The target is a bacterial tRNA-binding protein, and the binder is an antibody Fv with a heavy chain (HC) and a light chain (LC).

Target sequence: MNEIGFLSTKLSLTSLAWINFFFYFCVMTQDASLISWDDFKKIEIRKGTIVKAEPFPEARQPAYKIWVDFGAEKGVLKTSAQVTRHYLPEHLPGKAVMGVTNFPKKQIGPLMSEFLLVGFEDESKAIILATCDPQVPDGAILK

Starting design: VH: QVQLVQSGAEVKKPGSSVKVSCKASGGFFGYNDIHWVRQAPGQGLEWIGRIDPENGETNYNQKFKGRATITADKSTSTAYMELSSLRSEDTAVYYCARYGDDYDNDEDYWGQGTLVTVSS VL: QIQLTQSPSSLSASVGDRVTITCSASSSIDSLYWYQQKPGKAPKAWIYYGSNLQSGVPSRFSGSGSGTDYTLTISSLQPEDFATYYCQQFYNYKATFGGGTKVEIK

The site combines a target loop from Pro57 to Pro62, strand residues including Ser80, Lys106 and Ile108, and a patch around Arg85 and Lys125. Binder residues are marked HC or LC, unmarked residues belong to the target, and numbering is sequential along each chain. Every structure and effect described here comes from a computed model of the interface, not from measurement.

## Round 1: HC 27, 32 and 108

The swaps are HC Gly27Asp, HC Asn32Ser and HC Asp108Tyr. The glycine grazes Lys125, the asparagine hydrogen-bonds to Gln61, and the aspartate forms a salt bridge with Arg60.

Evaluated together, they hurt predicted binding, so the starting design remains the incumbent, our best so far. The variant cannot be placed reliably, but removing a negative partner of Arg60 is a plausible cost.

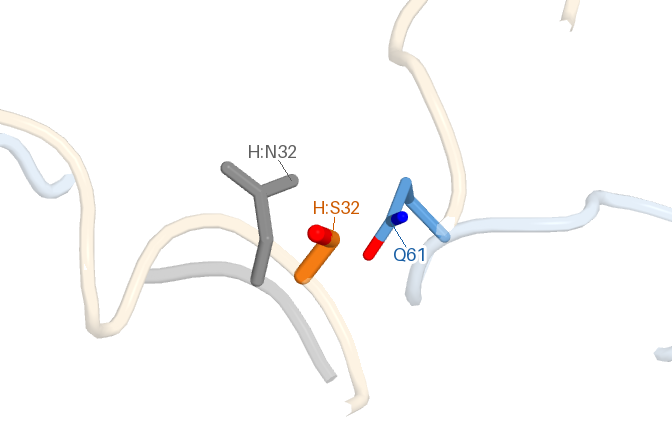
HC Asn32Ser is overlaid on the earlier pose beside Gln61, with the old side chain gray, the new one orange and the target blue. Dashes in these pictures mark polar contacts in a single prediction; some don't hold up in repeat predictions, and the text doesn't count them.

## Round 2: HC 30, LC 90 and 92

Next come HC Gly30Trp, LC Phe90Gln and LC Asn92Val. The glycine backbone hydrogen-bonds to Arg85, the phenylalanine rests against Ala59 and Arg60, and the asparagine bonds to Pro57, backbone to backbone.

The set is predicted to be unfavorable for binding and is dropped. No dependable pose emerges. Tryptophan may strain a backbone shape that glycine allows, or glutamine may pack less well than the ring.

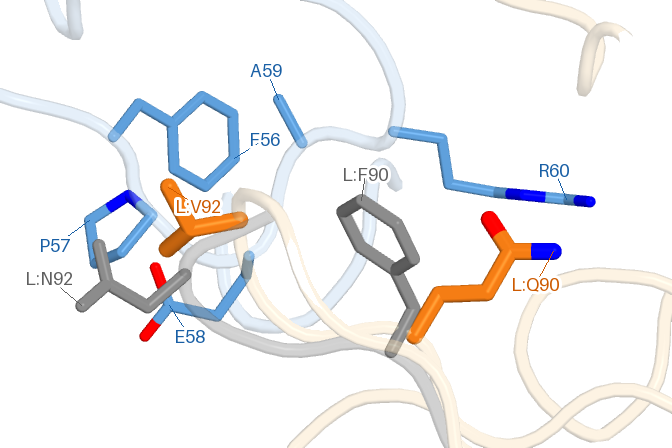
LC Phe90Gln and LC Asn92Val are overlaid on the earlier pose along target residues Phe56 to Arg60.

## Round 3: HC 98 and 102, LC 90

This round combines HC Arg98Ser, HC Asp102Met and LC Phe90Met. The arginine has no lasting contact, the aspartate touches Ile108 and bonds through its backbone to Lys106, and the phenylalanine covers Ala59 and Arg60.

Computationally, the variant binds comparably to the incumbent, which stays. HC Met102 keeps Ile108, LC Met90 keeps Arg60, and LC Gln88 gains a hydrogen bond to Arg60, perhaps offsetting the lost contacts.

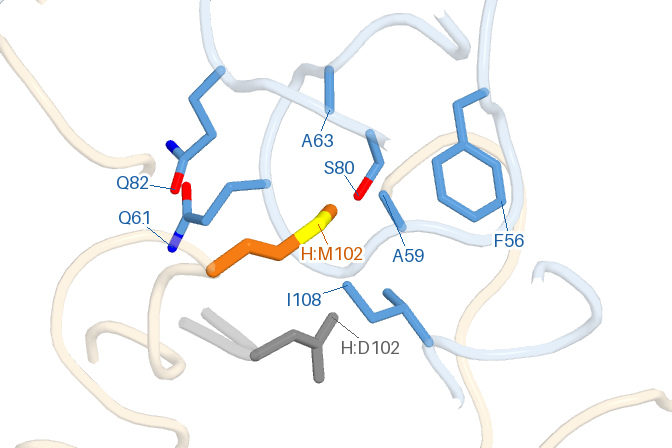
HC Asp102Met is shown with target residues including Gln61, Ser80, Gln82 and Ile108.

## Round 4: HC 28 and 103

The swaps are HC Phe28Tyr and HC Tyr103Trp. The phenylalanine makes no consistent contact. HC Tyr103 hydrogen-bonds to Ser80 and the Ala81 backbone and lies against Gln82 and Ile108.

Under these swaps the predicted interface becomes stronger, and both carry forward. HC Tyr28 reaches Lys125, while HC Trp103 hydrogen-bonds to Thr79 and nestles among Phe103, Lys106, Ile108, Ser113, Phe115 and Leu116 of the target. A broad ring with a hydrogen-bond donor probably suits this largely nonpolar pocket, though neither swap is tested alone.

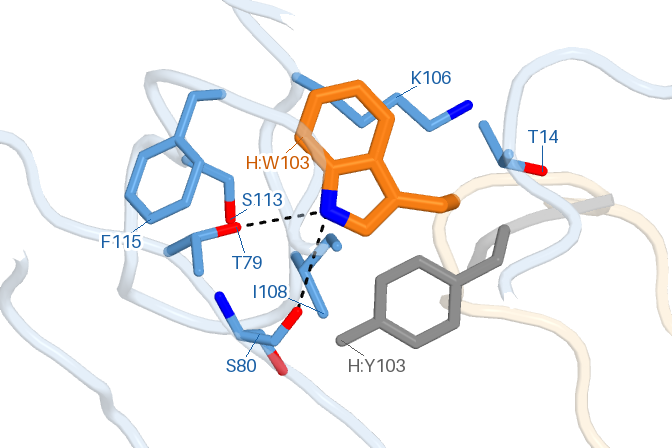
HC Tyr103Trp is shown with target residues including Thr79, Lys106, Ile108 and Phe115.

## Round 5: HC 33 and 100, LC 33

Here we have HC Asp33Arg, HC Gly100Asn and LC Tyr33Ile. The aspartate touches Pro62, the glycine brushes Arg60 and Gln61, and the tyrosine leans on Arg60.

Compared with the incumbent, they produce looser predicted binding and are discarded. HC Arg33 and HC Asn100 add hydrogen bonds to the target loop, and HC Asp101 pairs with Arg60. However, HC Asp52 loses its salt bridge to Arg85 and HC Trp103 leaves Ile108, so losses elsewhere may outweigh local gains.

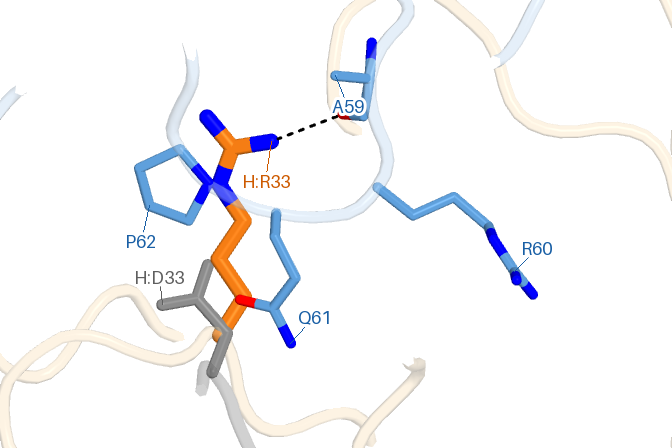
HC Asp33Arg appears beside target residues Ala59 to Pro62.

## Round 6: HC 31 and 101, LC 33

Consider HC Tyr31Trp, HC Asp101Pro and LC Tyr33Glu. HC Tyr31 currently contacts Lys125 and Ile127, the aspartate touches Ile108 and bonds to the Gly109 backbone, and LC Tyr33 flanks Arg60.

The predicted call is greatly reduced binding, so the incumbent holds. Without a trustworthy pose, contacts cannot explain this, although proline could distort the HC loop that carries HC Trp103.

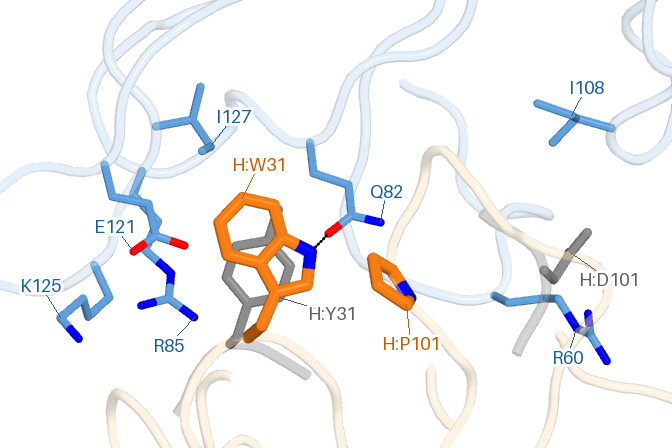
HC Tyr31Trp and HC Asp101Pro are shown with target residues including Arg60, Ile108, Lys125 and Ile127.

## Round 7: HC 28, 31 and 99

Three tyrosines change through HC Tyr28Asn, HC Tyr31Ile and HC Tyr99Arg. The first two touch Lys125, the second also Ile127, and the third lies against Arg60 while its backbone bonds to Gln61.

On evaluation, the combination badly hurts predicted binding and is rejected. Its placement is uncertain, but an arginine beside Arg60 would plausibly replace ring packing with charge repulsion.

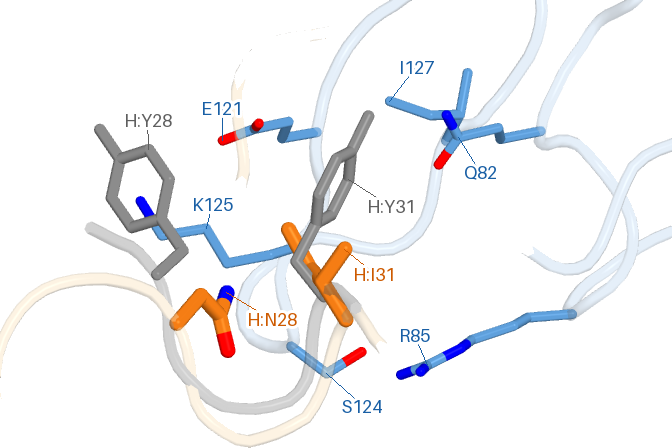
HC Tyr31Ile and HC Tyr28Asn are shown with target residues including Arg85, Lys125 and Ile127.

## Round 8: HC 32 and 104, LC 30

The swaps are HC Asn32Arg, HC Asp104Glu and LC Asp30Ser. The asparagine hydrogen-bonds to Gln61, HC Asp104 has no regular partner, and LC Asp30 sits against the similarly charged Glu58.

This set is favorable for predicted binding and joins the incumbent. LC Ser30 hydrogen-bonds to Glu58, HC Arg32 touches Gln61 without the former bond, and HC Glu104 stays unengaged. Relief of repulsion between the acids is a likely contributor.

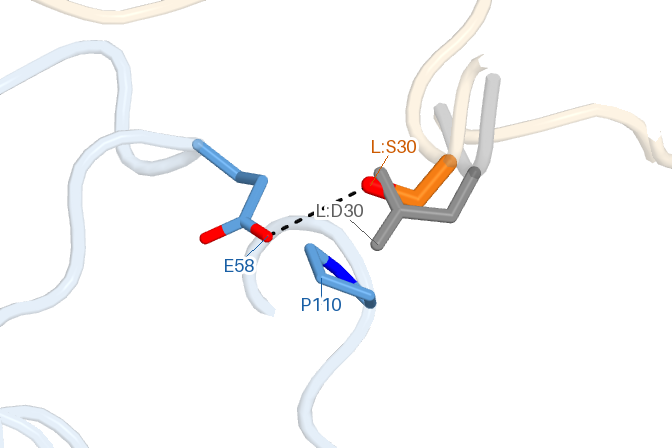
LC Asp30Ser appears with target Glu58 and Pro110.

## Round 9: HC 101, LC 49 and 88

Next are HC Asp101Tyr, LC Tyr49Val and LC Gln88Tyr. The aspartate contacts Ile108 and the Gly109 backbone, the tyrosine covers Gln107, Gly109 and Pro110, and the glutamine hydrogen-bonds to Arg60.

In the computation, this variant binds less well than the incumbent and is set aside. HC Tyr101 packs broadly and bonds to Ser80, but LC Tyr88 merely touches Arg60 and LC Val49 misses Pro110. HC Tyr99 also loses its Gln61 bond and HC Trp103 its Ile108 contact, suggesting that added bulk displaces neighbors.

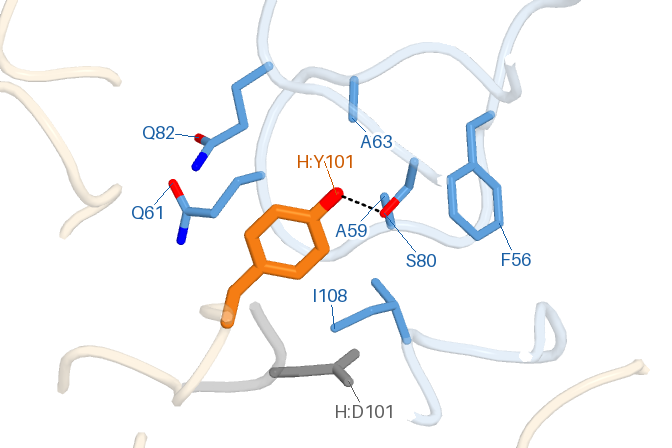
HC Asp101Tyr is shown with target residues including Ala59, Gln61, Ser80 and Ile108.

## Round 10: HC 99 and LC 30

HC Tyr99Gly replaces a residue engaging Arg60 and Gln61, while LC Ser30Leu replaces one hydrogen-bonded to Glu58.

With this pair the modelled interface becomes much weaker, and neither swap is kept. No convincing arrangement emerges. Glycine may both uncover Arg60 and loosen the HC loop, though leucine could contribute.

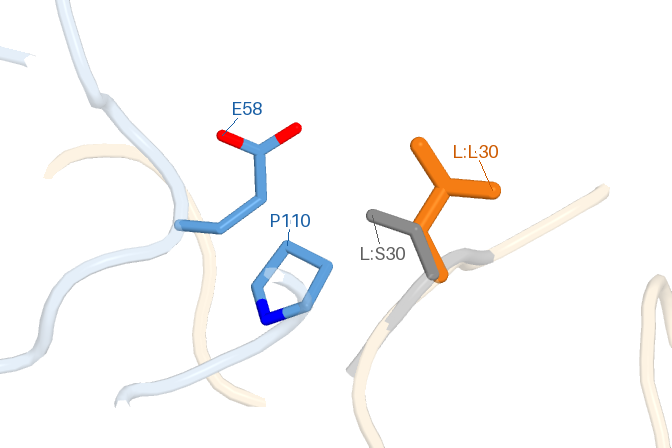
LC Ser30Leu is overlaid on the earlier pose near Glu58 and Pro110.

## Round 11: HC 103, LC 30 and 90

This round tries HC Trp103Tyr, LC Ser30His and LC Phe90Tyr. The tryptophan fills the pocket by Thr79, the serine bonds to Glu58, and the phenylalanine meets Ala59 and Arg60.

They yield looser computed binding than the incumbent, which remains. HC Tyr103 bonds to Lys106 and Ser113 but no longer reaches Thr79, Phe103, Phe115 or Leu116. LC His30 trades Glu58 for Pro110, and LC Tyr90 preserves the old contacts. An underfilled pocket would agree with round 4.

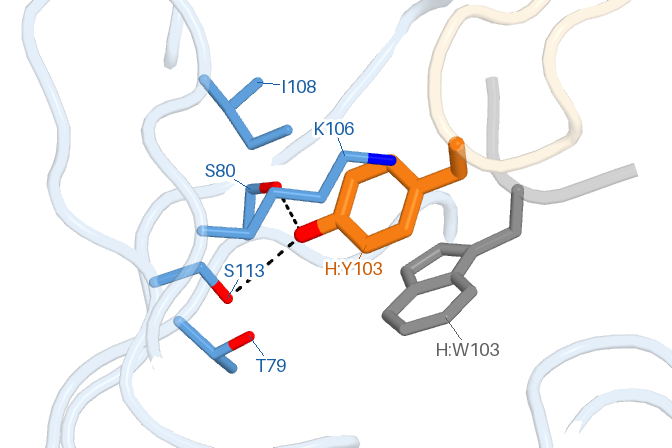
HC Trp103Tyr is shown near Thr79, Lys106, Ile108 and Ser113, with the old binder overlaid on the new pose.

## Round 12: HC 31, 54 and 105

The swaps are HC Tyr31Asp, HC Glu54Tyr and HC Asn105Asp. The tyrosine now only skims Gln82 and Glu121, the glutamate contacts Arg85 and Ser124, and the asparagine grazes Lys106.

Their predicted effect is enhanced binding, and all three carry forward. HC Tyr54 extends the packing to Ala126, HC Asp33 picks up Pro62, and HC Asp105 has no stable contact. HC Asp31 meets Lys125 but also approaches the negative Glu121. That mixed setting makes the ring's wider coverage the simpler explanation, though an unproven one.

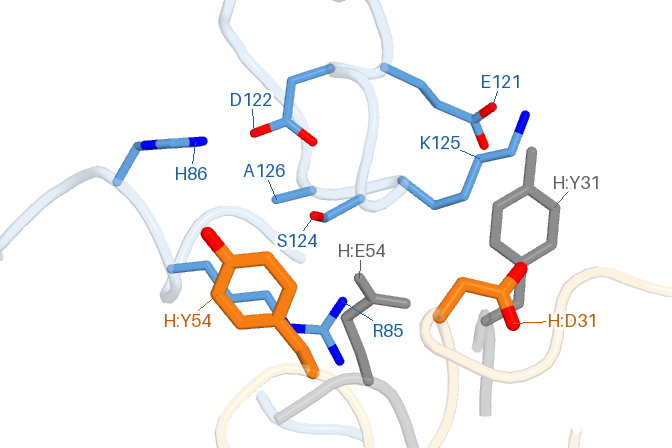
HC Glu54Tyr and HC Tyr31Asp are shown with target residues including Arg85, Glu121, Lys125 and Ala126.

## Round 13: HC 28, 33 and 54

Now come HC Tyr28Phe, HC Asp33Thr and HC Tyr54Glu. HC Tyr28 touches Lys125, the aspartate engages Gln61 and Pro62, and HC Tyr54 spans Arg85, Ser124 and Ala126.

Assessed together, they hurt predicted binding and are dropped. HC Phe28 retains Lys125, but the Pro62 and Ala126 contacts vanish, as does the bond from HC Gly30 to Arg85. This mirrors round 12 and suggests that these contacts matter.

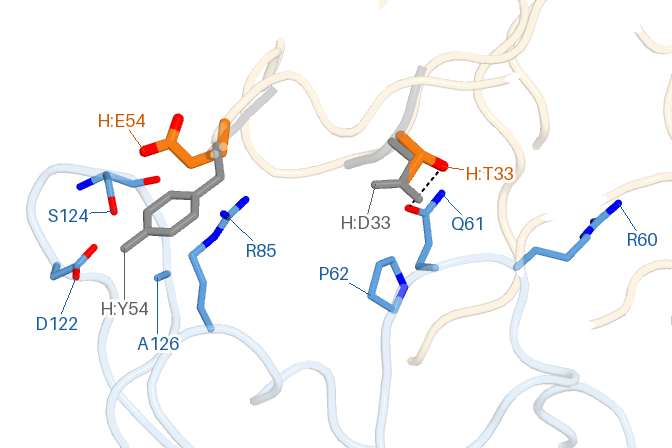
HC Tyr54Glu and HC Asp33Thr are shown with target residues including Gln61, Pro62, Arg85 and Ala126.

## Round 14: HC 32 and 99, LC 33

Take HC Arg32Gln, HC Tyr99Trp and LC Tyr33Trp. The arginine rests on Gln61, both tyrosines flank Arg60, and the HC Tyr99 backbone bonds to Gln61.

The set is roughly neutral for predicted binding, leaving the incumbent in place. Both tryptophans preserve those contacts, so larger rings seem tolerated. HC Gln32 bonds to Gln82 and HC Asp106 forms a salt bridge with Lys106, without evident net benefit.

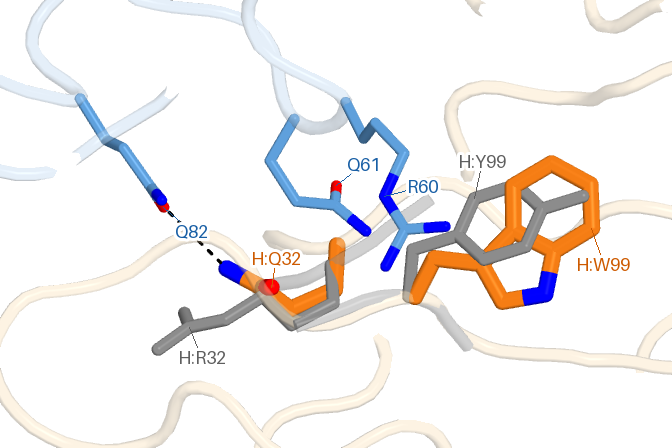
HC Arg32Gln and HC Tyr99Trp appear with target Arg60, Gln61 and Gln82.

## Round 15: HC 99, LC 30 and 91

The swaps are HC Tyr99Phe, LC Ser30Met and LC Tyr91Phe. HC Tyr99 engages Arg60 and Gln61, the serine now touches Pro110, and LC Tyr91 lies against Pro57 and Glu58.

They produce about the same predicted binding as the incumbent and are not adopted. These contacts all persist, suggesting that the rings matter more than their hydroxyls. Tolerance of LC Met30 also points toward HC Gly99 as the larger problem in round 10.

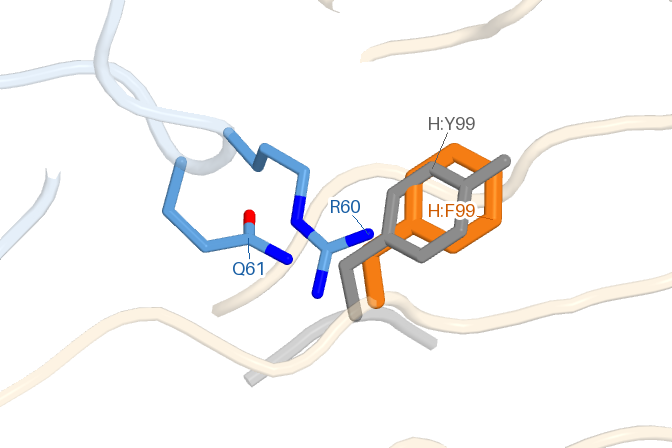
HC Tyr99Phe appears beside target Arg60 and Gln61.

## What the predictions favor

The best design overall comes from round 12: VH: QVQLVQSGAEVKKPGSSVKVSCKASGGYFGDRDIHWVRQAPGQGLEWIGRIDPYNGETNYNQKFKGRATITADKSTSTAYMELSSLRSEDTAVYYCARYGDDWEDDEDYWGQGTLVTVSS VL: QIQLTQSPSSLSASVGDRVTITCSASSSISSLYWYQQKPGKAPKAWIYYGSNLQSGVPSRFSGSGSGTDYTLTISSLQPEDFATYYCQQFYNYKATFGGGTKVEIK

It carries HC Phe28Tyr, HC Tyr31Asp, HC Asn32Arg, HC Glu54Tyr, HC Tyr103Trp, HC Asp104Glu, HC Asn105Asp and LC Asp30Ser. Its predicted binding is far better than the starting design's, with moderate confidence in the modelled interface.

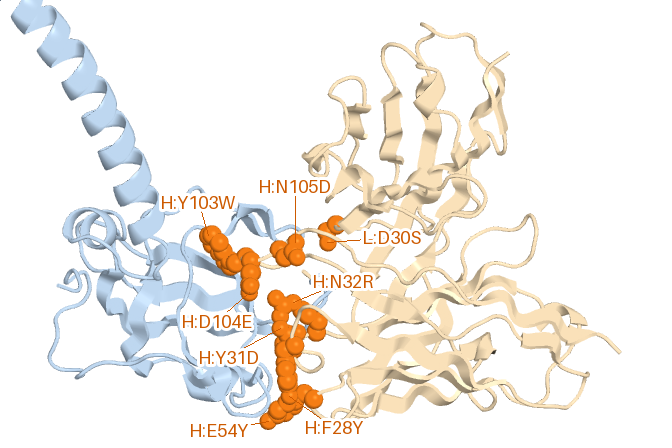
The final complex shows the target in pale blue, the binder in pale orange and side chains changed from the start as orange spheres.

Because the swaps come in groups, preferences at single positions remain inferences. The predictions favor surrounding Arg60 with rings (HC Tyr99, LC Tyr33, LC Phe90), acids (HC Asp101, HC Asp108) and hydrogen-bond partners (LC Tyr35, LC Gln88). HC 99 appears to accept tyrosine, phenylalanine or tryptophan, and LC 90 tolerates methionine. They also favor tryptophan at HC 103 for the pocket by Thr79 and Phe115, tyrosine at HC 54 alongside the salt bridge from HC Asp52 to Arg85, a ring at HC 28 against Lys125, and an uncharged residue such as serine at LC 30.

They argue against an acid facing Glu58, stripping rings from HC 99 or LC 33, replacing the acids around Arg60, and adding bulk that gains local contacts at the expense of established ones.